# Nanobody variants against a DUF3284 protein

The target is a DUF3284 domain-containing protein from Schleiferilactobacillus.

Target sequence: MEIKETLNVPVKYLWHNILKSVLYDARKETGKPLTETQLTGLKYTKTFSNHQQATLQILTVEPEQEYAYTTTTARNAYTVRYVLTPAGDGKTTVVYTEKIDSKGGLQKANDFITSILLGWQRKRGFKKMLKQMEETYQQA

Starting nanobody, numbered sequentially: QLQLVESGGGLVQAGGSMRLSCAASGTYIIYAMGWHRQAPGKQRELVAKIFPGFTSYDDSVKGRFTISRDNTKNTVYLQMNSLKVEDTAVYYCAAQLLFYPGFGYWGQGTQVTVSS

Computed backbone of the complex, before any changes:
Amino acid sequence: MEIKETLNVPVKYLWHNILKSVLYDARKETGKPLTETQLTGLKYTKTFSNHQQATLQILTVEPEQEYAYTTTTARNAYTVRYVLTPAGDGKTTVVYTEKIDSKGGLQKANDFITSILLGWQRKRGFKKMLKQMEETYQQA
Amino acid sequence: QLQLVESGGGLVQAGGSMRLSCAASGTYIIYAMGWHRQAPGKQRELVAKIFPGFTSYDDSVKGRFTISRDNTKNTVYLQMNSLKVEDTAVYYCAAQLLFYPGFGYWGQGTQVTVSS
Repeated sequence: MEIKETLNVPVKYLWHNILKSVLYDARKETGKPLTETQLTGLKYTKTFSNHQQATLQILTVEPEQEYAYTTTTARNAYTVRYVLTPAGDGKTTVVYTEKIDSKGGLQKANDFITSILLGWQRKRGFKKMLKQMEETYQQA
Repeated sequence: QLQLVESGGGLVQAGGSMRLSCAASGTYIIYAMGWHRQAPGKQRELVAKIFPGFTSYDDSVKGRFTISRDNTKNTVYLQMNSLKVEDTAVYYCAAQLLFYPGFGYWGQGTQVTVSS
């Protein structure tokens, strides 16, 4: 699945918000005072709300360009990617992608999967949250 | 720092109603919010969650509990009707940040006790 949106915000602002969330999660889950340059390749175990554990590996942290990670279980790998491209005049295009690589049979949707992936039903809500972030920037 | 502060818990008779609130403070963009609960001797379980344009409930509370959100206040509510003794638990507010995988931030919890 892919979501593409152009926002009236600078790429630096979007990257700041992505990086803030990524550092928060990585620092909380590892207990280490990690910095941006230590994120690419970082691998840690994350416990989700149903007590299910999965391995998160950060694939890419390219400043103002790309953030990607994979969450892996015994059966599946879930890859999420954000690509940022300046669109001129202080605008930024965001491309969000999600991919599932199954090693076995189909897995039923549950709270774990819905905690990682948006899915088609939440695409509209995600676009709305991106517009809310745009409004916050413009009113600051 | 993101802070989640629950309120509204307490003692209530079976069949009664109660409303929980959770206010989020901080500079983070909150994509989703939810409620989990933990009964004595049990694991924490999801009760309800709310995304922009979408809500989801555990089967045990469906039709009795309603989750709602005021985005202008970054506050989530849980209206609990037709309460049962089995609903007795500590109720935790949870938040999912924009760009963050899954619910990763939790409040301290508020006790809900349902007496027969």

All structures and binding outcomes here are computed predictions, not measurements.

## Around the binder's Phe99

Problem: What happens with tryptophan in place of Leu97 and tyrosine in place of Phe99 in the binder? Leu97 grazes target Ser21 and Tyr24; Phe99 nestles against target Asn17, Ile18, Tyr82 and Met133.

Solution: The variant ranks worse and has no reliable pose, so the start remains the working design. Added bulk at 97 or a hydroxyl in largely nonpolar surroundings could be responsible.

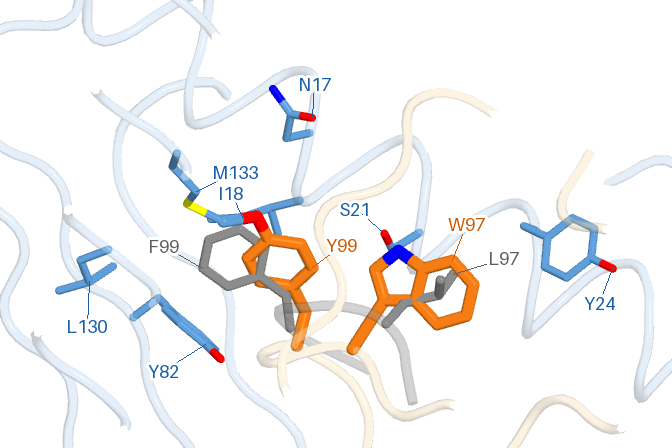
Tyr99 and Trp97 near target Ile18, Tyr24 and Tyr82, with old side chains gray, new ones orange and target residues blue. Each close-up shows one of several predicted models, with close polar atoms joined by dashes; some don't hold up in repeat predictions, and the text doesn't count them.

Problem: What about tyrosine in place of both Phe54 and Phe99, with serine in place of Pro101? Phe54 brushes target Gln121, and Pro101 rests on target Leu56 and Tyr69.

Solution: Predicted affinity is lower, and the binder's placement is uncertain. Tyr99 is again a suspect, though serine also gives up proline's rigidity.

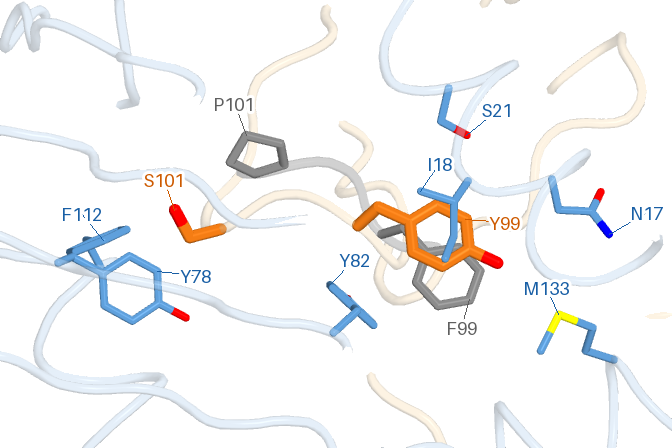
Tyr99 and Ser101 with target Ile18, Tyr78 and Tyr82.

Problem: How does tyrosine in place of Phe99 fare with isoleucine in place of Leu97, beside target Ser21 and Tyr24?

Solution: It is inferior by the score, with no dependable pose. Tyr99 is common to all three variants, suggesting an unwelcome hydroxyl, although none isolates it.

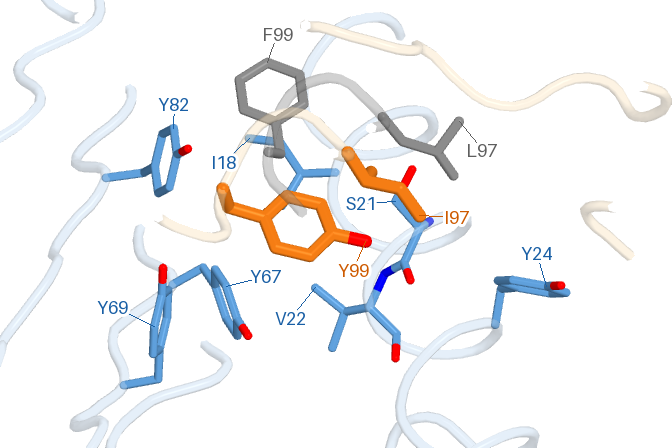
Tyr99 and Ile97 with target Ile18, Ser21 and Tyr82.

## The loops against the target's helices

Problem: What follows from asparagine in place of Phe51 and valine in place of Pro52? In CDR2, Phe51 touches target Arg122, and Pro52 meets target Gly125 and Met129.

Solution: The ranking is about level, and the working design stays. Asn51 finds no steady partner, Val52 meets target Lys128, and binder Leu98 loses its backbone hydrogen bond to target Ser21. Neither original side chain seems essential.

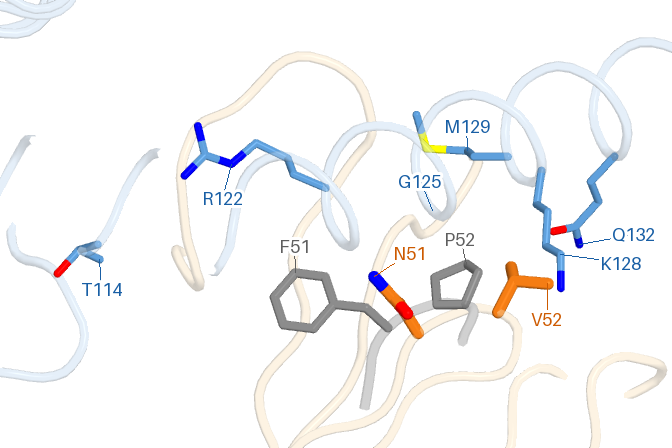
Val52 and Asn51 with target Arg122, Lys128 and Met129.

Problem: What of tryptophan in place of Tyr31, valine in place of Leu98 and leucine in place of Phe99? Together the originals cover a hydrophobic patch including target Phe126, Met129 and Met133.

Solution: This is a poorer predicted binder, without a settled pose. The replacements are all hydrophobic, so shape probably matters too.

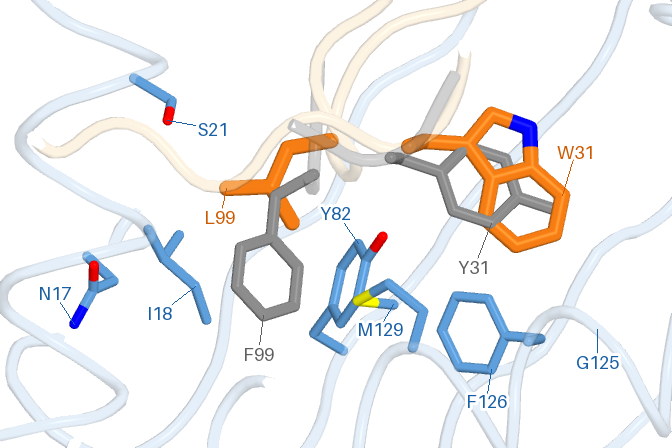
Leu99 and Trp31 with target Ile18, Phe126 and Met129.

Problem: How do leucine in place of Tyr28, arginine in place of Tyr100 and alanine in place of Gly104 fare? Tyr28 touches target Lys20, Tyr100 hydrogen-bonds to target Asp25 and Lys46, and Gly104's backbone bonds to target Lys28.

Solution: The variant ranks worse and cannot be placed reliably. Arginine might be repelled by target Lys46, or alanine might restrict the loop.

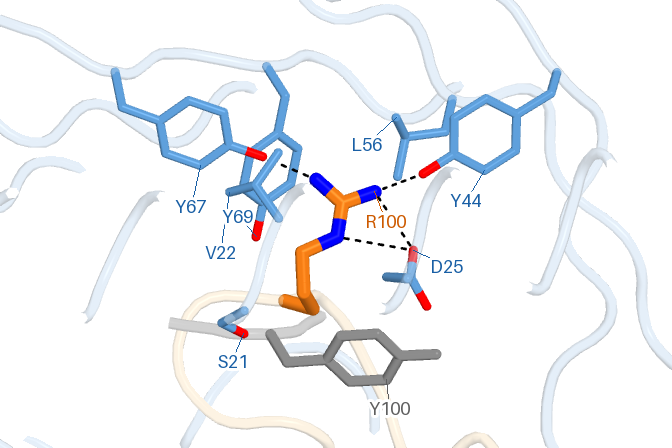
Arg100 with target Asp25, Tyr44 and Tyr69.

Problem: What if leucine in place of Tyr28 comes with glutamate in place of Phe54 and leucine in place of Pro101? The old residues meet target Lys20, Gln121 (lightly), and Leu56 and Tyr69, respectively.

Solution: Predicted affinity is higher, and all three edits enter the working design. Leu28 touches target Lys20 and Tyr24, Glu54 skims target Gln121 and Arg122, and Leu101 lies against target Tyr69. Binder Thr27 and Leu98 lose hydrogen bonds, but better nonpolar fit or glutamate's attraction to arginine may compensate.

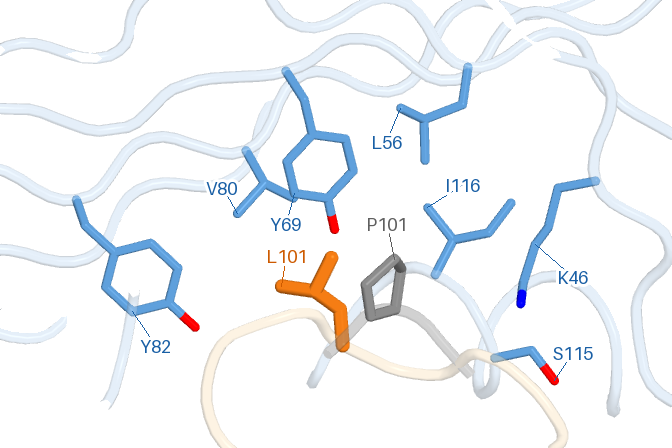
Leu101 with target Leu56, Tyr69 and Val80.

## The aromatic side chains of CDR3

Problem: What does leucine in place of both Phe99 and Phe103 do? Phe99's pocket now includes target Leu130, while Phe103 only grazes target Phe48 and Ser115.

Solution: The variant ranks far worse, with no trustworthy pose. Leucine may underfill the pocket at 99, though the edit at 103 could also matter.

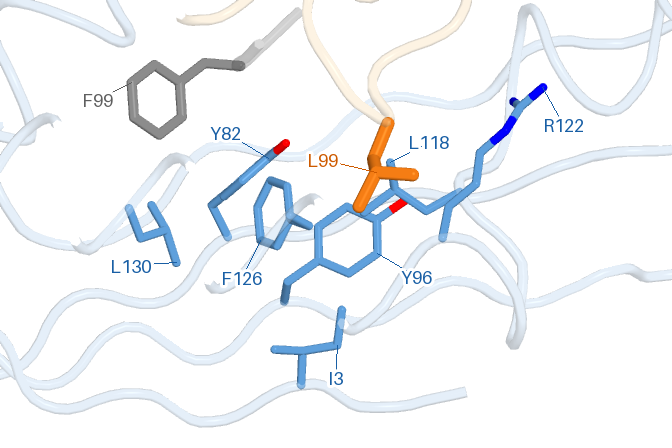
Leu99, overlaid on the earlier design's pose, with target Tyr82, Phe126 and Leu130.

Problem: What about aspartate in place of Phe51, glutamine in place of Phe103 and lysine in place of Tyr105? Phe51 meets target Arg122, and Phe103 brushes target Phe48. Tyr105 lies along target Tyr24 and Lys28 and hydrogen-bonds to Asp25.

Solution: Predicted affinity is much lower, and no clear pose emerges. Trading three rings for polar groups plausibly removes too much packing surface.

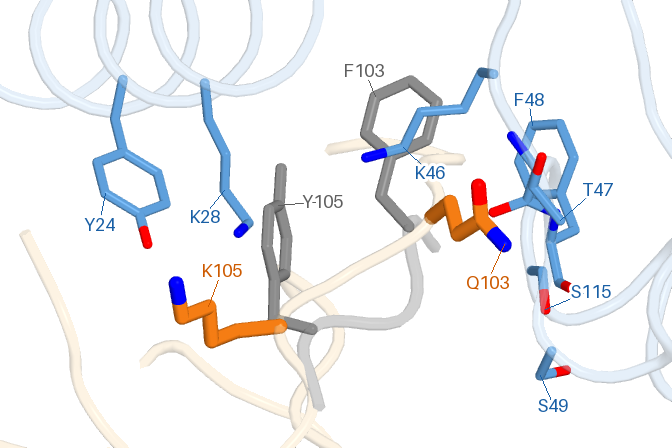
Gln103 and Lys105, overlaid on the earlier design's pose, with target Tyr24, Lys28 and Phe48.

Problem: What comes of valine in place of Pro52, aspartate in place of Glu54 and methionine in place of Tyr100? Pro52 touches target Gly125 and Met129, and Glu54 is peripheral. Tyr100 now contacts target Asp25, Leu56, Tyr67 and Tyr69 and hydrogen-bonds to Tyr44.

Solution: The score is essentially unchanged, and the edits are not kept. Val52 meets target Lys128 and Met129, Asp54 has no steady contact, and Met100 touches target Tyr24 and Asp25. Binder Leu98 regains its bond to target Ser21, perhaps offsetting lost packing.

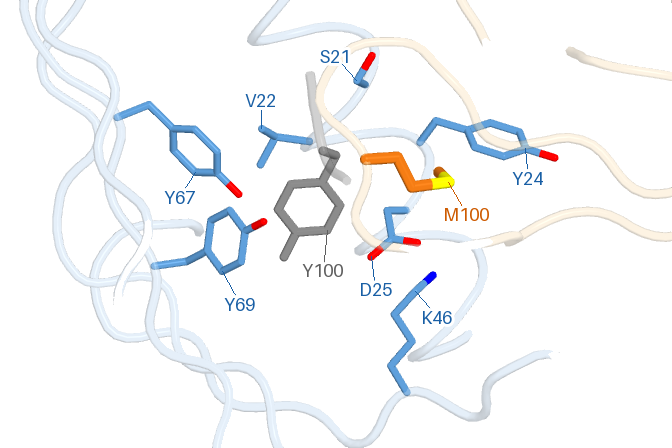
Met100 with target Tyr24, Asp25 and Tyr69.

Problem: How do leucine in place of Tyr100, isoleucine in place of Leu101 and histidine in place of Tyr105 compare? Both tyrosines contact target Asp25, and Leu101 touches target Tyr69.

Solution: The variant is far inferior by the score, its pose unresolved. Shorter side chains at 100 and 105 may miss their partners, and isoleucine's branching may strain the loop.

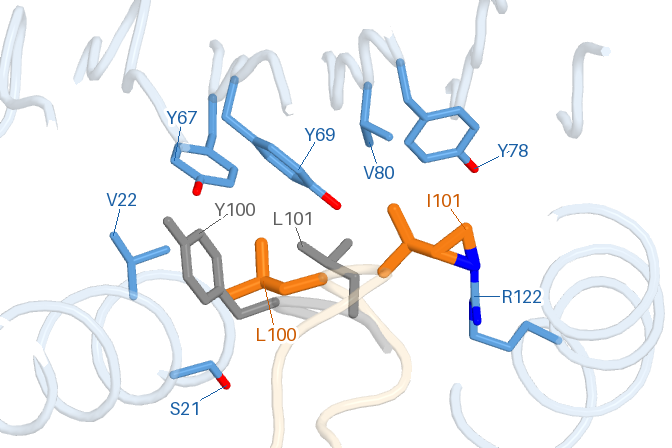
Leu100 and Ile101 with target Val22, Tyr69 and Val80.

## Hydrogen bonds across the three loops

Problem: What happens with threonine in place of Leu28, histidine in place of Gly102 and leucine in place of Phe103? Leu28 rests on target Lys20 and Tyr24. Gly102 bonds backbone to backbone with target Ser115, which Phe103 grazes.

Solution: A much poorer predicted binder results, with uncertain placement. Losing glycine's flexibility is one possible cause, and reduced nonpolar surface at 28 is another.

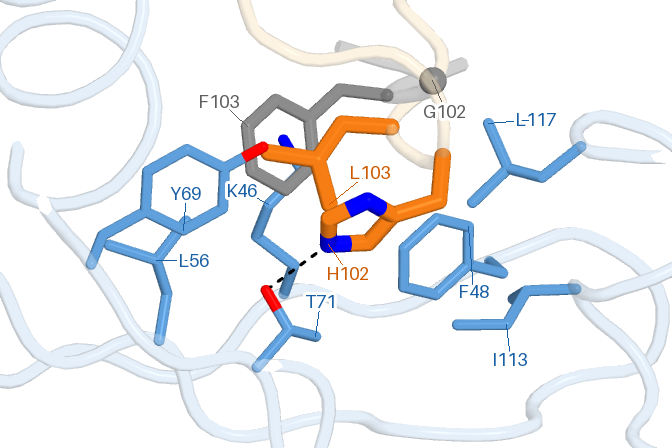
His102 and Leu103 with target Lys46, Phe48 and Tyr69.

Problem: What of aspartate in place of Thr27 and valine in place of Ile30? In CDR1, Thr27's backbone bonds to target Lys20, and Ile30 just reaches target Met129.

Solution: The variant ranks far worse and lacks a reliable pose. These modest contacts do not explain so large a drop.

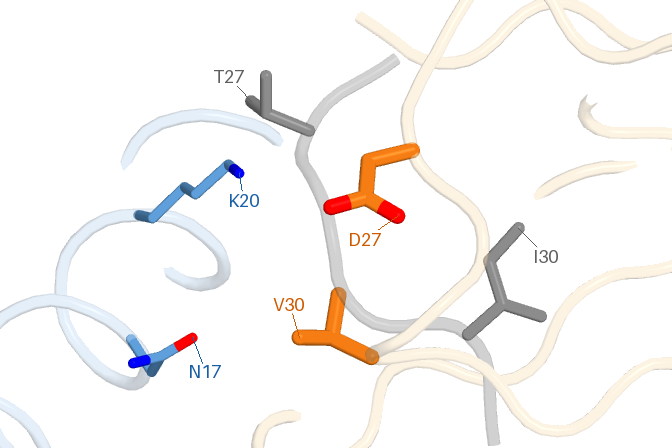
Val30 and Asp27 with target Asn17 and Lys20.

Problem: What do aspartate in place of Lys49 and glutamine in place of Phe103 bring? Lys49 hydrogen-bonds to target Thr114; Phe103 skims target Phe48 and Ser115.

Solution: Predicted affinity is far lower, with no convincing pose. Short, negative aspartate probably cannot replace lysine as a hydrogen-bond donor, though every variant edited at 103 has also fallen sharply.

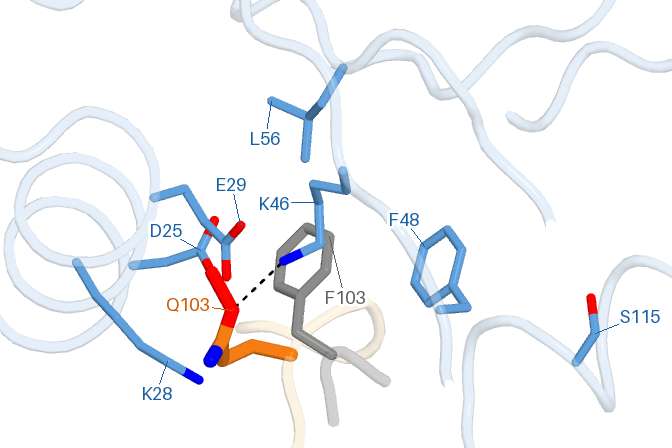
Gln103 with target Lys46, Phe48 and Ser115.

Problem: What about leucine in place of Phe51 and tryptophan in place of Tyr100? Phe51 touches target Arg122, while Tyr100 bonds to target Tyr44 and sits among Asp25, Leu56, Tyr67 and Tyr69.

Solution: This variant ranks far better and becomes the working design. Leu51 has no steady contact, but Trp100 hydrogen-bonds to the backbone of target Ser21 and presses against Val22, Asp25, Leu56 and Tyr69. Binder Leu101 gains a backbone bond to target Tyr69 and contact with Val80, while the bonds from binder Lys49 to target Thr114 and binder Gly102 to target Ser115 disappear. The larger ring likely fills the space between the target's helix and strands better, although the two edits are not tested separately.

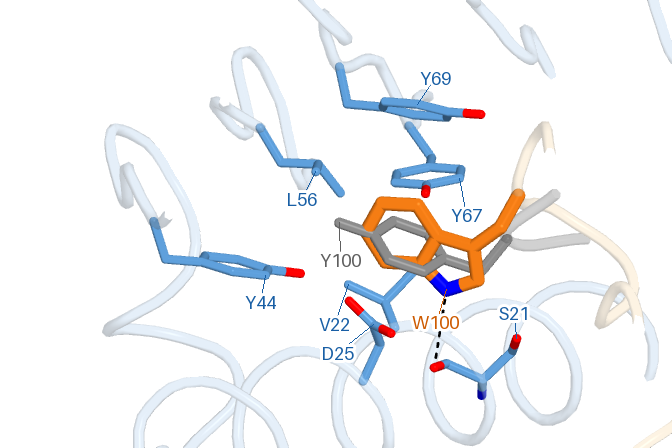
Trp100 with target Ser21, Val22, Asp25, Leu56 and Tyr69.

## Around the loop glycines

Problem: How do histidine in place of Ile29 and glutamate in place of Gly104 fare? Ile29 contacts target Asn17 and Met133, and Gly104's backbone now bonds to target Lys46.

Solution: By the score they are greatly inferior, and the pose is uncertain. Histidine may suit the methionine less well, or glutamate may crowd the loop.

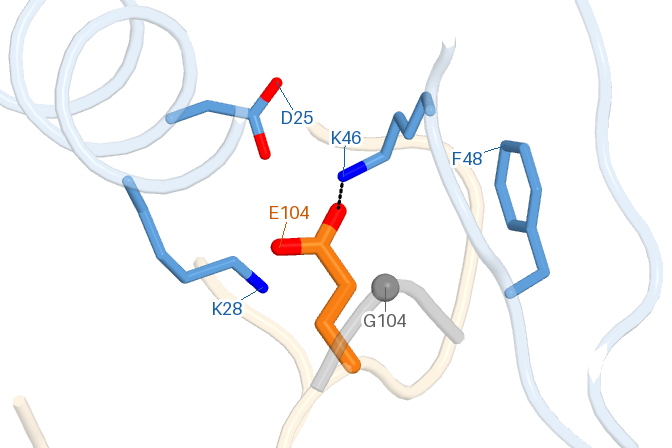
Glu104 with target Asp25, Lys28 and Lys46.

Problem: What follows from tryptophan in place of Gly102 and valine in place of Tyr105? Gly102 brushes target Phe48; Tyr105 lies on target Tyr24 and Lys28 and bonds to Asp25.

Solution: Predicted affinity is much lower. Trp102 reaches target Lys46, Phe48, Leu56, Tyr69 and Leu117, but Val105 keeps only target Tyr24, and binder Leu101 loses its bond to target Tyr69. The added packing apparently cannot repay those losses.

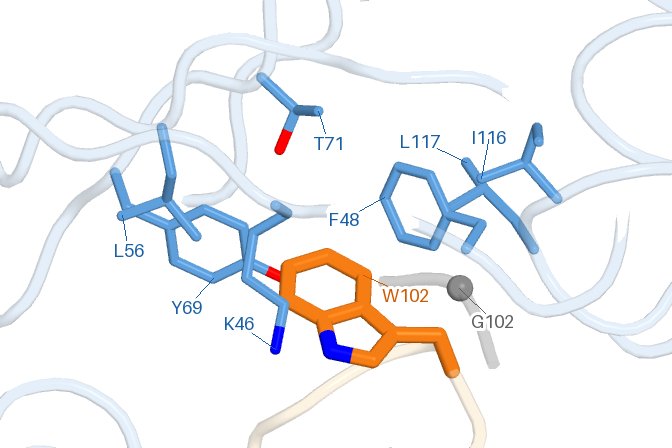
Trp102 with target Phe48, Leu56 and Tyr69.

Problem: What happens with isoleucine in place of Leu28, leucine in place of Gly53 and lysine in place of Gly104? Leu28 touches target Lys20, Ser21 and Tyr24, Gly53 has no steady partner, and Gly104 bonds to target Lys46.

Solution: The variant ranks far worse, without a dependable pose. Neutral, acidic and basic replacements at 104 all accompany losses, suggesting a need for glycine, though each comes with other edits.

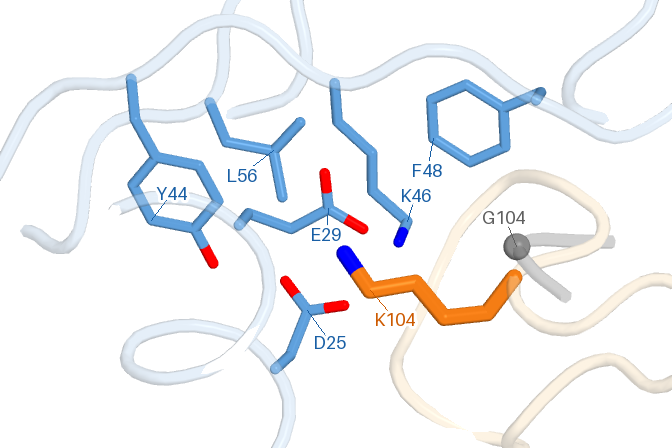
Lys104, overlaid on the earlier design's pose, with target Asp25, Glu29 and Lys46.

## The whole interface

The best design ranks far better than the start and has a confidently modelled interface. It carries the new residues Leu28, Leu51, Glu54, Trp100 and Leu101.

Final sequence: QLQLVESGGGLVQAGGSMRLSCAASGTLIIYAMGWHRQAPGKQRELVAKILPGETSYDDSVKGRFTISRDNTKNTVYLQMNSLKVEDTAVYYCAAQLLFWLGFGYWGQGTQVTVSS

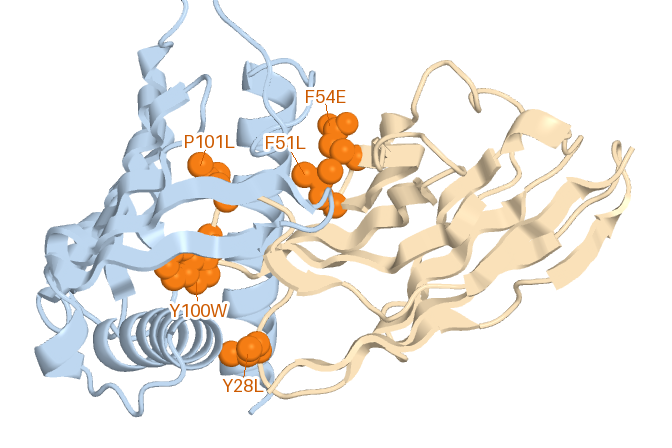
The final complex, with the target pale blue, the binder pale orange and side chains that differ from the start as orange spheres.

The predictions favor an interface centred on a hydrophobic CDR3. Phenylalanine at 99 fits among target Leu14, Ile18, Tyr82 and Met133. Tryptophan at 100 combines broad packing with a bond to target Ser21, leucine at 101 reaches target Tyr78, Val80 and Ile113, and tyrosine at 105 bonds to target Asp25.

Around this core, the binder's Leu28, Ile29, Tyr31 and Leu98 lay nonpolar surface against the target's helices, and its Lys49 bonds to target Ser115. Binder positions 51, 52 and 54 appear more tolerant of change.

With the caution that every variant combines edits, the predictions argue against adding a hydroxyl or removing the ring at binder position 99, replacing Phe103 or Tyr105, and putting side chains on Gly102 or Gly104.